Nanobody design against lipoprotein LppJ

The target is lipoprotein LppJ from *Mycobacterium asiaticum*; the stretch modelled here may be one domain of it.

Target sequence: MGAIFVSVDRLHATPADALSRADNVSDEQSRAQAVGAAGRVVDVAGLRPTTAGYLLMSCGGHEDPPYQGAIHLTFALPTEQRADTYFQTVAAALRSDGWIEGLPPGGHAYGSTLSKDGVTVILYRHDDNPGLGVLRLYGECRNTNDHRNDATGWVDVTSQVGLGR

Starting nanobody: QVQLQESGGGLVQAGGSLRLSCAASGTSVRLYSTGWYRQAPGKEREFVATIDFLGATYYADSVKGRFTISRDNAKNTVYLQMNSLKPEDTAVYYCAVKDWRSVFRYYWGQGTQVTVSS

Predicted starting complex, target first:
């Protein structure tokens, strides 16, 4: 029987201390989470990306901290498959990779919302270009670095999420 | 709150040019896809052109090569340069912005009339 002396150590740290220390991430960590997750989705679902942009995005809709990494990605839809069936196939592939499907997004055809490891993805058919799908991806809202005075904007990351990356 | 104000419409002879402007407030055009749409009497609203947040542009086949969409982030304004205008281009032109934060419908301007005479 292993000695259980954990009670002595509980006076030195609490879960809140660990969570507080783990809640802040750097700009590069925010980007790595978002770009890495987008690349995995592309690989798992076999998407054919056409464009991908990255933004360090305010979580609250202001330009105030905290921030999350965000991806906006367009991908080509197959011409020999119905769009509704294709989107169902994409969602199924993500579910098989451990993504949890939530409520579908309102106002978009064939939309799905899925989450894994603090990352949320939203998939739907492009409103203006019926041959394209859209993937929106949102990372964890954990970046407290202040960018209120920075000229941040979308960065092209298409080459970083494509096949063979 | 988001407000979009179109300007630059008017009456022009076929073959002429106009430049439409869409000035935005309550949002930043650098963060969104912004587009132009048009509606002629008795017809459904149709897509004309969009510029996304990366600066990529897309055009309806009927205007490709004649119209150019552009964005000035410092002025928070999106433009539609319309060259070689045809009577078929006669319509009310609307500016629209898509919200990046959510799966969301468009924010629309009130429209500006373009009339192309023969």
């Amino acid at each position: 029987m292993g000695a259980i002396f954990v009670s002595v150590d509980r006076l030195h740290a609490t879960p809140a201390d660990a969570l507080s220390r783990a809640d802040n991430v750097s700009d590069e960590q925010s980007r790595a989470q978002a770009v890495g997750a987008a690349g995995r989705v592309v690989d798992v679902a076999g998407l054919r990306p056409t464009t991908a942009g990255y933004l360090l995005m305010s979580c609250g809709g202001h330009e105030d901290p905290p921030y999350q990494g965000a991806i906006h990605l367009t991908f080509a839809l197959p011409t020999e498959q119905r769009a509704d069936t294709y989107f169902q196939t994409v969602a199924a592939a993500l579910r098989s990779d451990g993504w949890i499907e939530g409520l579908p997004p309102g106002g978009h055809a064939y939309g799905s919302t899925l989450s894994k490891d603090g990352v949320t993805v939203i998939l739907y058919r492009h409103d203006d270009n019926p041959g394209l799908g859209v993937l929106r991806l949102y990372g964890e809202c954990r970046n407290t670095n202040d960018h209120r005075n920075d000229a941040t904007g979308w960065v092209d990351v298409t080459s970083q999420v494509g096949l063979g990356r | 709150q988001v407000q979009l104000q179109e300007s630059g419409g008017g009456l022009v002879q076929a073959g002429g040019s106009l430049r439409l402007s869409c000035a935005a407030s309550g949002t930043s055009v650098r963060l969104y896809s912004t587009g132009w749409y048009r509606q002629a009497p008795g017809k459904e609203r149709e897509f004309v052109a969009t510029i996304d947040f990366l600066g990529a542009t897309y055009y309806a086949d009927s205007v490709k090569g004649r119209f150019t969409i552009s964005r000035d982030n410092a002025k928070n304004t999106v433009y539609l340069q319309m060259n070689s205008l045809k009577p078929e281009d006669t319509a009310v032109y609307y500016c629209a912005v898509k919200d990046w934060r959510s799966v969301f419908r468009y924010y629309w301007g009130q429209g500006t009339q373009v009339t192309v005479s023969s």

The structures and binding outcomes on this page all came out of a structure prediction model; none was measured in a lab.

The first round edited the starting design at three places: L54V and Y58P in CDR2, and K98H in CDR3. In this parent, L54 packed against the target's A52, G53, W154 and D156, Y58 only grazed T51 and N129, and K98 formed a salt bridge with D127. Computed binding went down sharply, so the parent stayed. The model gave no placement of the variant that could be trusted, so there are no new contacts to read. One likely factor is charge: histidine is mostly neutral at ordinary pH, and so a weaker partner for D127 than lysine.

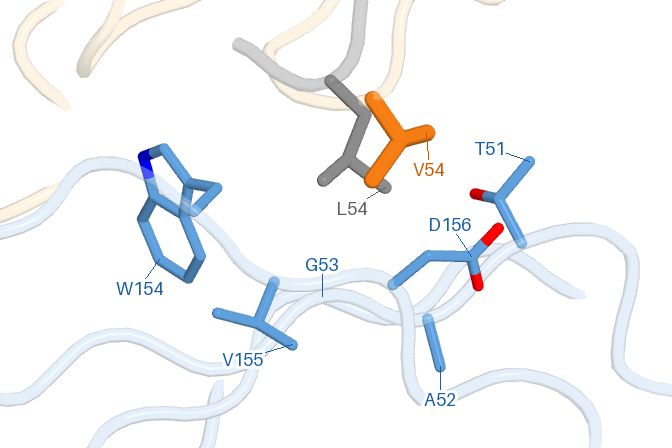
Close-up of L54V (old side chain gray, new one orange, target residues blue), with the target's A52, G53, W154 and D156 among those drawn. Throughout, dashed lines are the polar contacts of just the one model drawn; the text follows the consensus of the predictions, so the two can differ.

Round two took the same parent and made L54R, F104S and Y106I. The last two sit in CDR3, where F104 lightly touched the target's H108 and Y106 hydrogen-bonded to D128. The variant scored far below the parent and was dropped, again without a dependable pose. L54R may have contributed, since it puts a long, charged side chain where a greasy one had packed on A52, G53 and W154, but the three edits can't be separated.

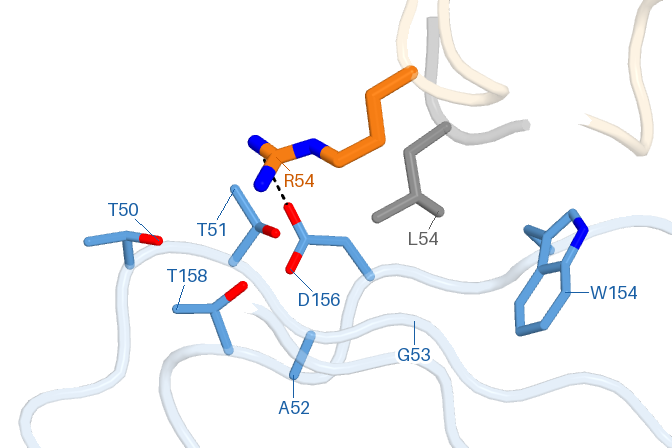
Close-up of L54R, with the target's A52, G53, W154 and D156 among the residues drawn.

The third round paired R30D in CDR1 with K98F. R30 had hydrogen-bonded to the backbone of the target's T152, while K98 held its salt bridge with D127. Computed binding fell a long way and the parent was kept. No reliable pose came back. Both edits remove a positive charge, and phenylalanine cannot pair with D127 as lysine does, which probably hurt.

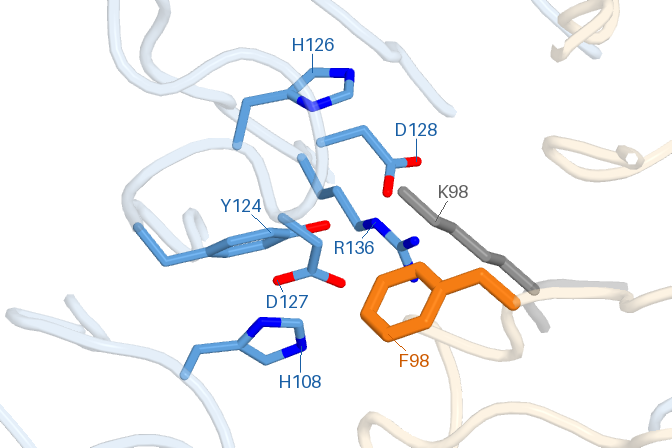
Close-up of K98F, with the variant laid onto the earlier design's pose and the target's D127, D128 and H126 among the residues drawn.

Next came L31I in CDR1 with F53Y in CDR2. L31 had made a backbone hydrogen bond to the target's W154, and F53 packed on H72 and W154. The pair scored below the parent, which stayed in place. Yet the contacts looked healthy: I31 kept the backbone bond and also packed on L55 and W154, while Y53 kept its packing and added a hydrogen bond to T51. R30 gained packing on A151, and L54 lost its packing on D156. These contacts don't account for the drop, a reminder that a longer contact list need not mean a better score.

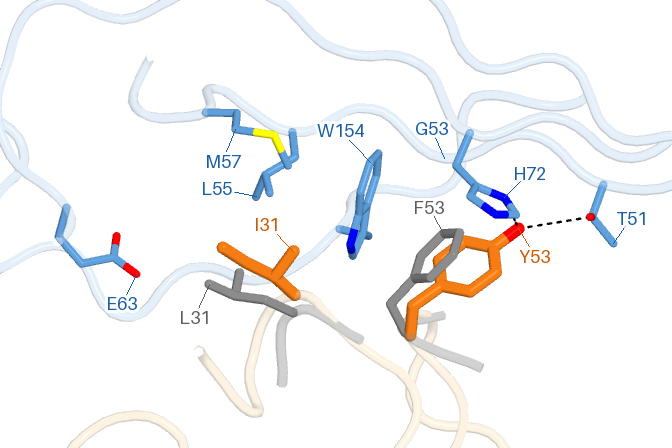
Close-up of F53Y and L31I, with the target's T51, L55, H72 and W154 among the residues drawn.

Round five tried Y58F and S102T, two small changes at positions that only grazed the target: Y58 near T51 and N129, S102 near R136. The result was level with the parent, so neither edit was carried forward. F58 still brushed N129 and T102 had no lasting contact. Around them, R101 picked up M57 and F104 picked up R136, while L54 lost D156 and V103 lost Y124. Changing side chains that touch so little would be expected to matter little.

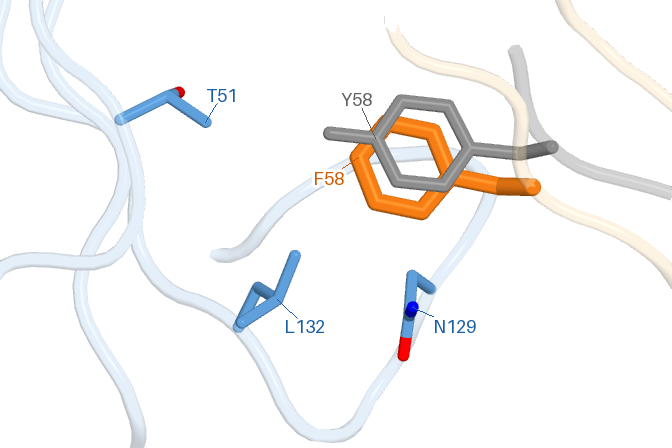
Close-up of Y58F, with the target's T51, N129 and L132 drawn.

In round six the edits were L54Y, K98Y and V103A. V103, in CDR3, had packed on the target's H108 and Y124; L54 and K98 had the contacts already described. Computed binding dropped heavily, the parent held, and the model settled on no convincing pose. Tyrosine at 98 has no positive charge to offer D127, a plausible part of the loss, though the other two edits may share it.

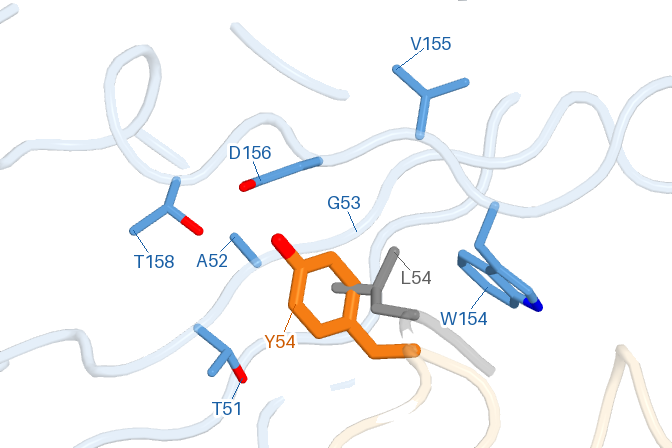
Close-up of L54Y, with the target's A52, G53, W154 and D156 among the residues drawn.

Round seven combined K98H with W100Y. W100 had packed on the target's M57 and made a backbone hydrogen bond to R136. This variant also landed far below the parent, which was retained. With no trustworthy pose, the share of each edit is unknown; the weaker charge of histidine opposite D127 is again a reasonable suspect.

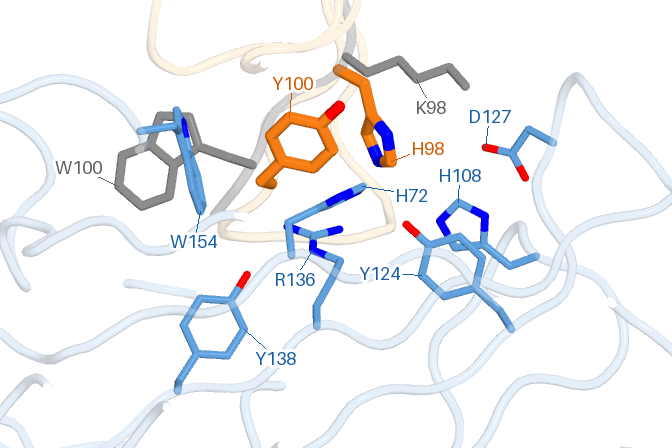
Close-up of W100Y and K98H, with the target's D127, R136, Y138 and W154 among the residues drawn.

Round eight left K98 alone and made L54Y, R101I and S102L. R101 had packed on the target's G60 and G61, and S102 had grazed R136. The score was again far lower, the parent stood, and no firm pose emerged. Tyrosine is bulkier than leucine and carries a polar group, so it may fit poorly beside A52, G53 and W154. What R101I did on its own can't be told from this set.

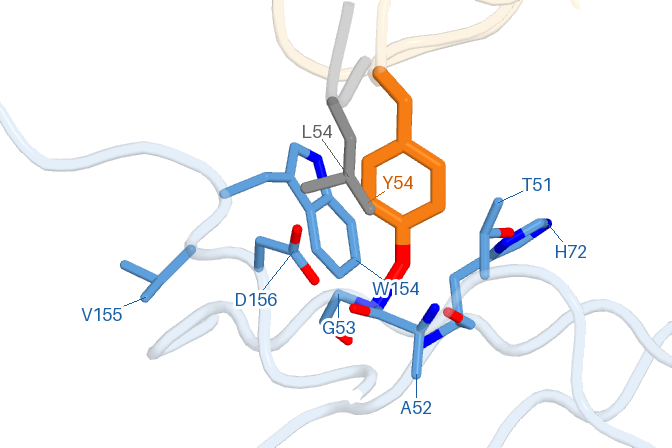
Close-up of L54Y, with the target's A52, G53, W154 and D156 among the residues drawn.

Round nine changed F53P and R101L. F53 had been packing on the target's H72 and W154, R101 on G60 and G61. Computed binding went up, and both edits were carried into a new parent. P53 still packed on H72 and W154, while L101 now packed on M57 and Y138. The binder's T50 gained packing on D128, and W100 on R136. A greasy leucine suits M57 better than a charged arginine would, which may be part of the gain, but the two edits were not tested apart.

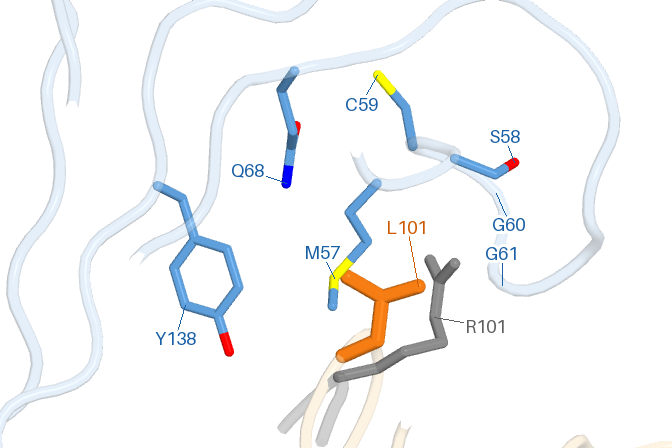
Close-up of R101L, with the target's M57, G60, G61 and Y138 among the residues drawn.

Working from that parent, round ten made D52L and A56S in CDR2 plus W100F. D52 grazed the target's H72 and A56 had no steady contact. W100 now packed on M57, R136, Y138 and W154, with backbone hydrogen bonds to R136 and Y138. The variant scored below the parent and was set aside. F100 kept both backbone bonds and packed on H72, R136 and W154, but the whole pose shifted: T50 lost D128, Y58 lost N129, and L54 traded A52 for V155. The contacts don't show which edit caused the shift.

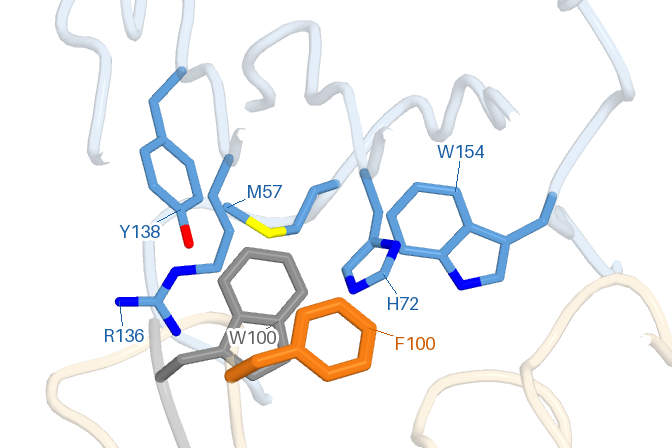
Close-up of W100F, with the target's M57, H72, R136, Y138 and W154 drawn.

Round eleven brought L31Y, K98L and Y106F. In this parent L31 packed on the target's L55, K98 bridged both D127 and D128, and Y106 hydrogen-bonded to D127. The outcome was a steep fall in computed binding, with no usable pose, and the parent stayed. Leucine leaves two acidic target residues without their positive partner, a likely contributor.

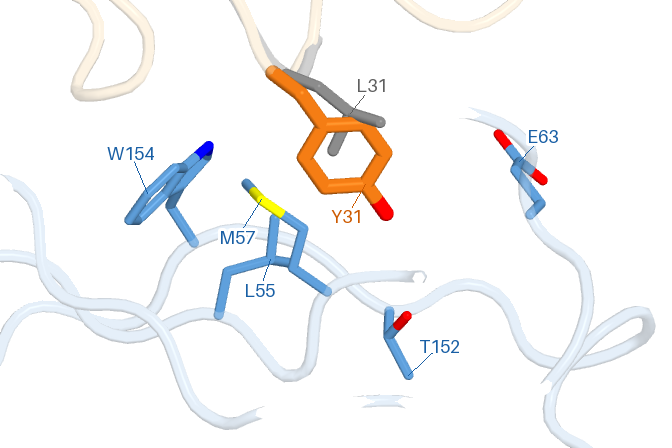
Close-up of L31Y, with the variant laid onto the earlier design's pose and the target's L55, M57, T152 and W154 among the residues drawn.

Round twelve made D52S, L54Y and Y106W. D52 was still only grazing H72, L54 packed on the target's A52, G53 and W154, and Y106 hydrogen-bonded to D127. The variant came out far below the parent and was discarded, its pose too uncertain to interpret. The added bulk of tyrosine at 54 may again be at fault, although Y106W was changed alongside it.

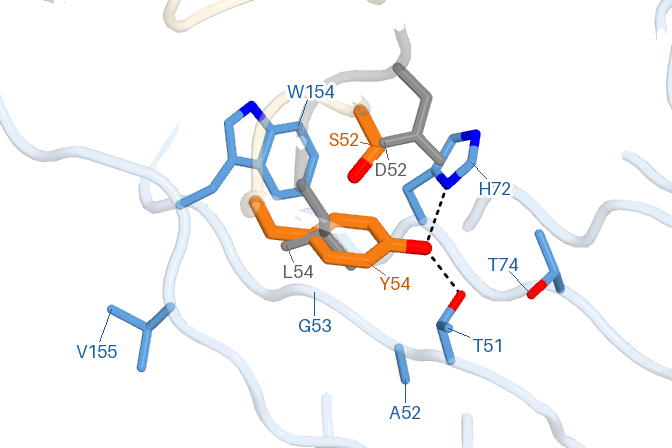
Close-up of L54Y and D52S, with the target's A52, G53, H72 and W154 among the residues drawn.

Round thirteen returned to W100F, this time with Y32N in CDR1 and F104D in CDR3. Y32 had no steady contact. F104 packed on the target's P105, G106, H108, I122 and R136, and W100 had the contacts given in round ten. This set scored above the parent, and all three edits were carried forward. F100 kept its packing and backbone bonds and added A70 and H72. D104 gave up much of F104's packing but hydrogen-bonded to H108 and to the backbone of G106; T50 lost its packing on D128. Those new polar contacts may have helped. Since W100F had also been part of a losing set, its effect seems to depend on its company.

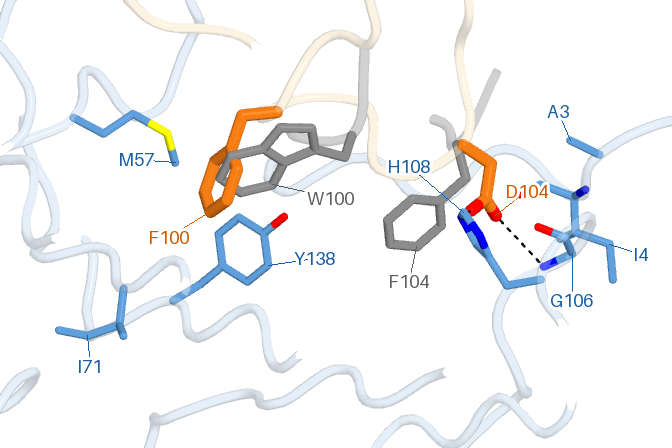
Close-up of W100F and F104D, with the target's M57, G106, H108 and Y138 among the residues drawn.

Round fourteen stayed in CDR3 with D99L, L101P and Y106L. D99 grazed the target's R136, L101 packed on M57, and Y106 hydrogen-bonded to D127. Computed binding went down, and the parent was kept. L99 still grazed R136 and P101 still packed on M57, but L106 had no steady contact and F100 lost its backbone bond to Y138. Leucine's side chain cannot hydrogen-bond, so losing the link to D127 is one probable cost.

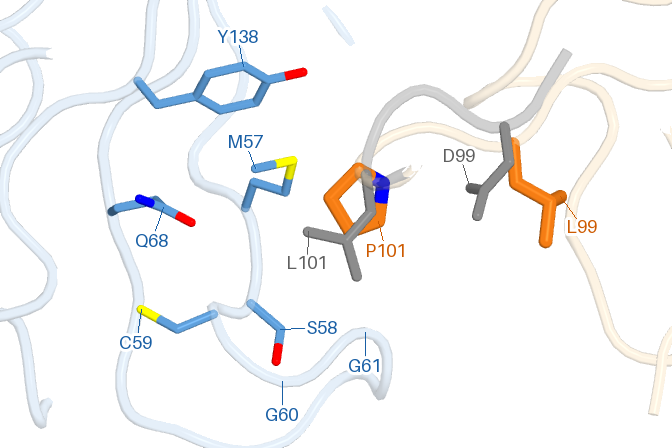
Close-up of L101P and D99L, with the target's M57, G60, G61 and Y138 among the residues drawn.

Round fifteen tested Y58D, L101M and V103P. Y58 had by now settled against the target's H126, N129 and L132, L101 packed on M57, and V103 packed on I122 with a backbone hydrogen bond to R136. The variant scored far below the parent and went no further. The binder took up a different pose, in which D58 and P103 had no steady contact and M101 packed on H72, R136 and W154. A small, charged aspartate cannot replace tyrosine's broad packing, which may have helped unseat the binder.

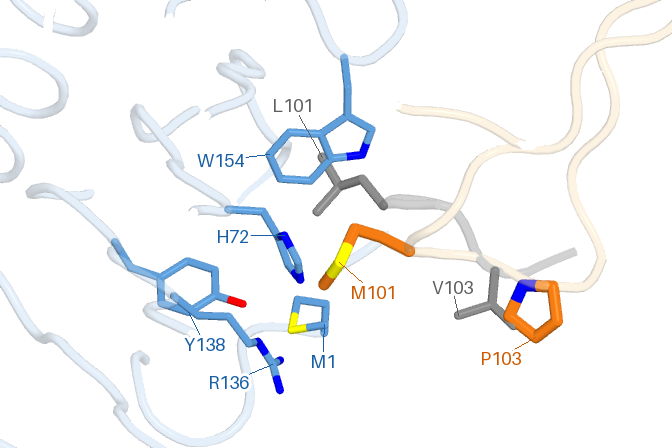
Close-up of L101M and V103P, with the old binder laid onto the new pose and the target's H72, R136, Y138 and W154 among the residues drawn.

Round sixteen made P53E, D99E and R105K. P53 packed on the target's H72 and W154, D99 grazed R136, and R105 had no steady contact. The score rose above the parent's, and the three edits became part of the new one. E53 hydrogen-bonded to H72 and still packed on W154; positions 99 and 105 behaved as before, while Y37 in the framework lost its hydrogen bond to D128. The new bond to H72 is the likeliest source of the gain, though the edits were never separated.

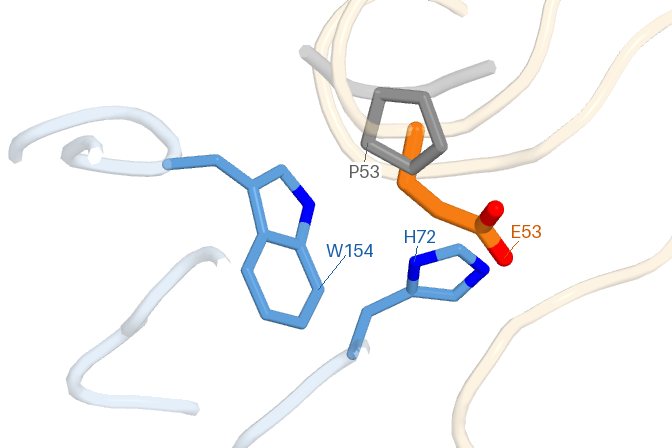
Close-up of P53E, with the target's H72 and W154 drawn.

Round seventeen made R30W, L31D and Y58F. R30 hydrogen-bonded to the backbone of the target's T152, L31 packed on L55 and made a backbone bond to W154, and Y58 packed on H126, D128, N129 and L132. Computed binding fell far below the parent, which stayed, and no pose could be relied on. L31D sets a charge against greasy L55, a probable part of the damage. Y58F had been neutral earlier, when Y58 touched little, so its effect here is unclear.

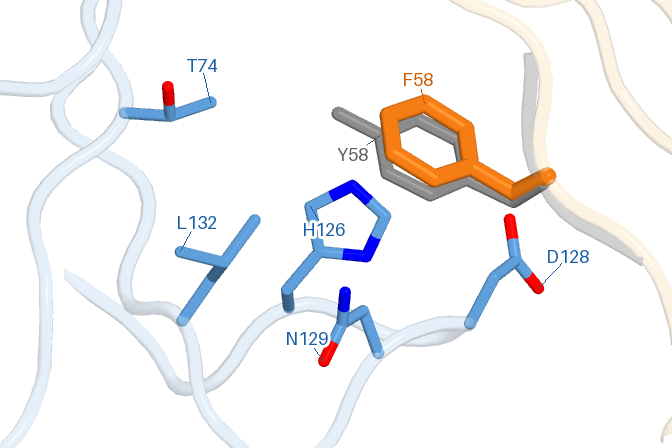
Close-up of Y58F, with the variant laid onto the earlier design's pose and the target's H126, D128, N129 and L132 among the residues drawn.

The overall best is therefore the parent from round sixteen, which scored far above the starting design. It carries Y32N, F53E, D99E, W100F, R101L, F104D and R105K.

Best design: QVQLQESGGGLVQAGGSLRLSCAASGTSVRLNSTGWYRQAPGKEREFVATIDELGATYYADSVKGRFTISRDNAKNTVYLQMNSLKPEDTAVYYCAVKEFLSVDKYYWGQGTQVTVSS

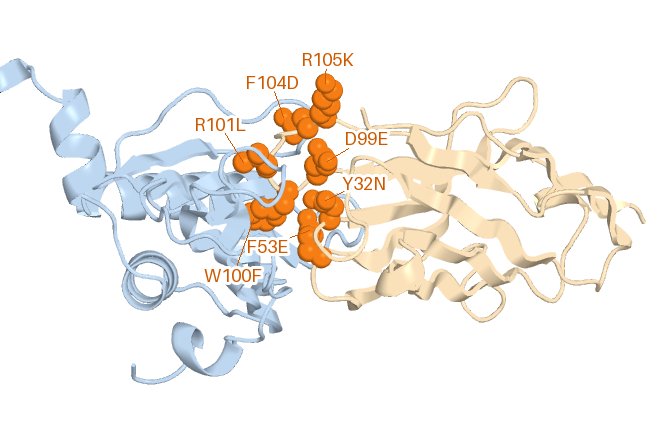
The whole complex, with the target in pale blue, the binder in pale orange, and the side chains that differ from the start as orange spheres.

Taken together, the predictions favor a binder that meets this target with a few well-matched side chains. At 98 they favor a lysine facing the acidic D127: histidine, phenylalanine, tyrosine and leucine all appeared in sets that fell far. At 54 they favor leucine against A52, G53 and W154, since every set with valine, arginine or tyrosine there also fell far. Neither position was ever edited alone, so both lessons are strong hints, not proof.

In CDR1, the predictions favor keeping R30, which reaches the backbone of T152, and a greasy residue at 31 beside L55. Isoleucine at 31 came with a smaller loss than tyrosine or aspartate, each in mixed company. At 100, an aromatic residue suits the patch formed by M57, A70, H72, Y138 and W154; phenylalanine works in the best design, but not in every combination. Leucine is the favored choice at 101, near M57 and G60, with proline and methionine both in losing sets.

Polar groups pay where the target offers a partner: glutamate at 53 for H72, and aspartate at 104 for H108 and the backbone of G106. Tyrosine at 58 has broad contacts in the best design, and sets with proline or aspartate there did badly. Valine at 103 is also best left alone, as alanine and proline both came with large losses. The things to avoid are giving up the positive charge opposite D127, putting bulk or charge at 54, and placing a charge against L55.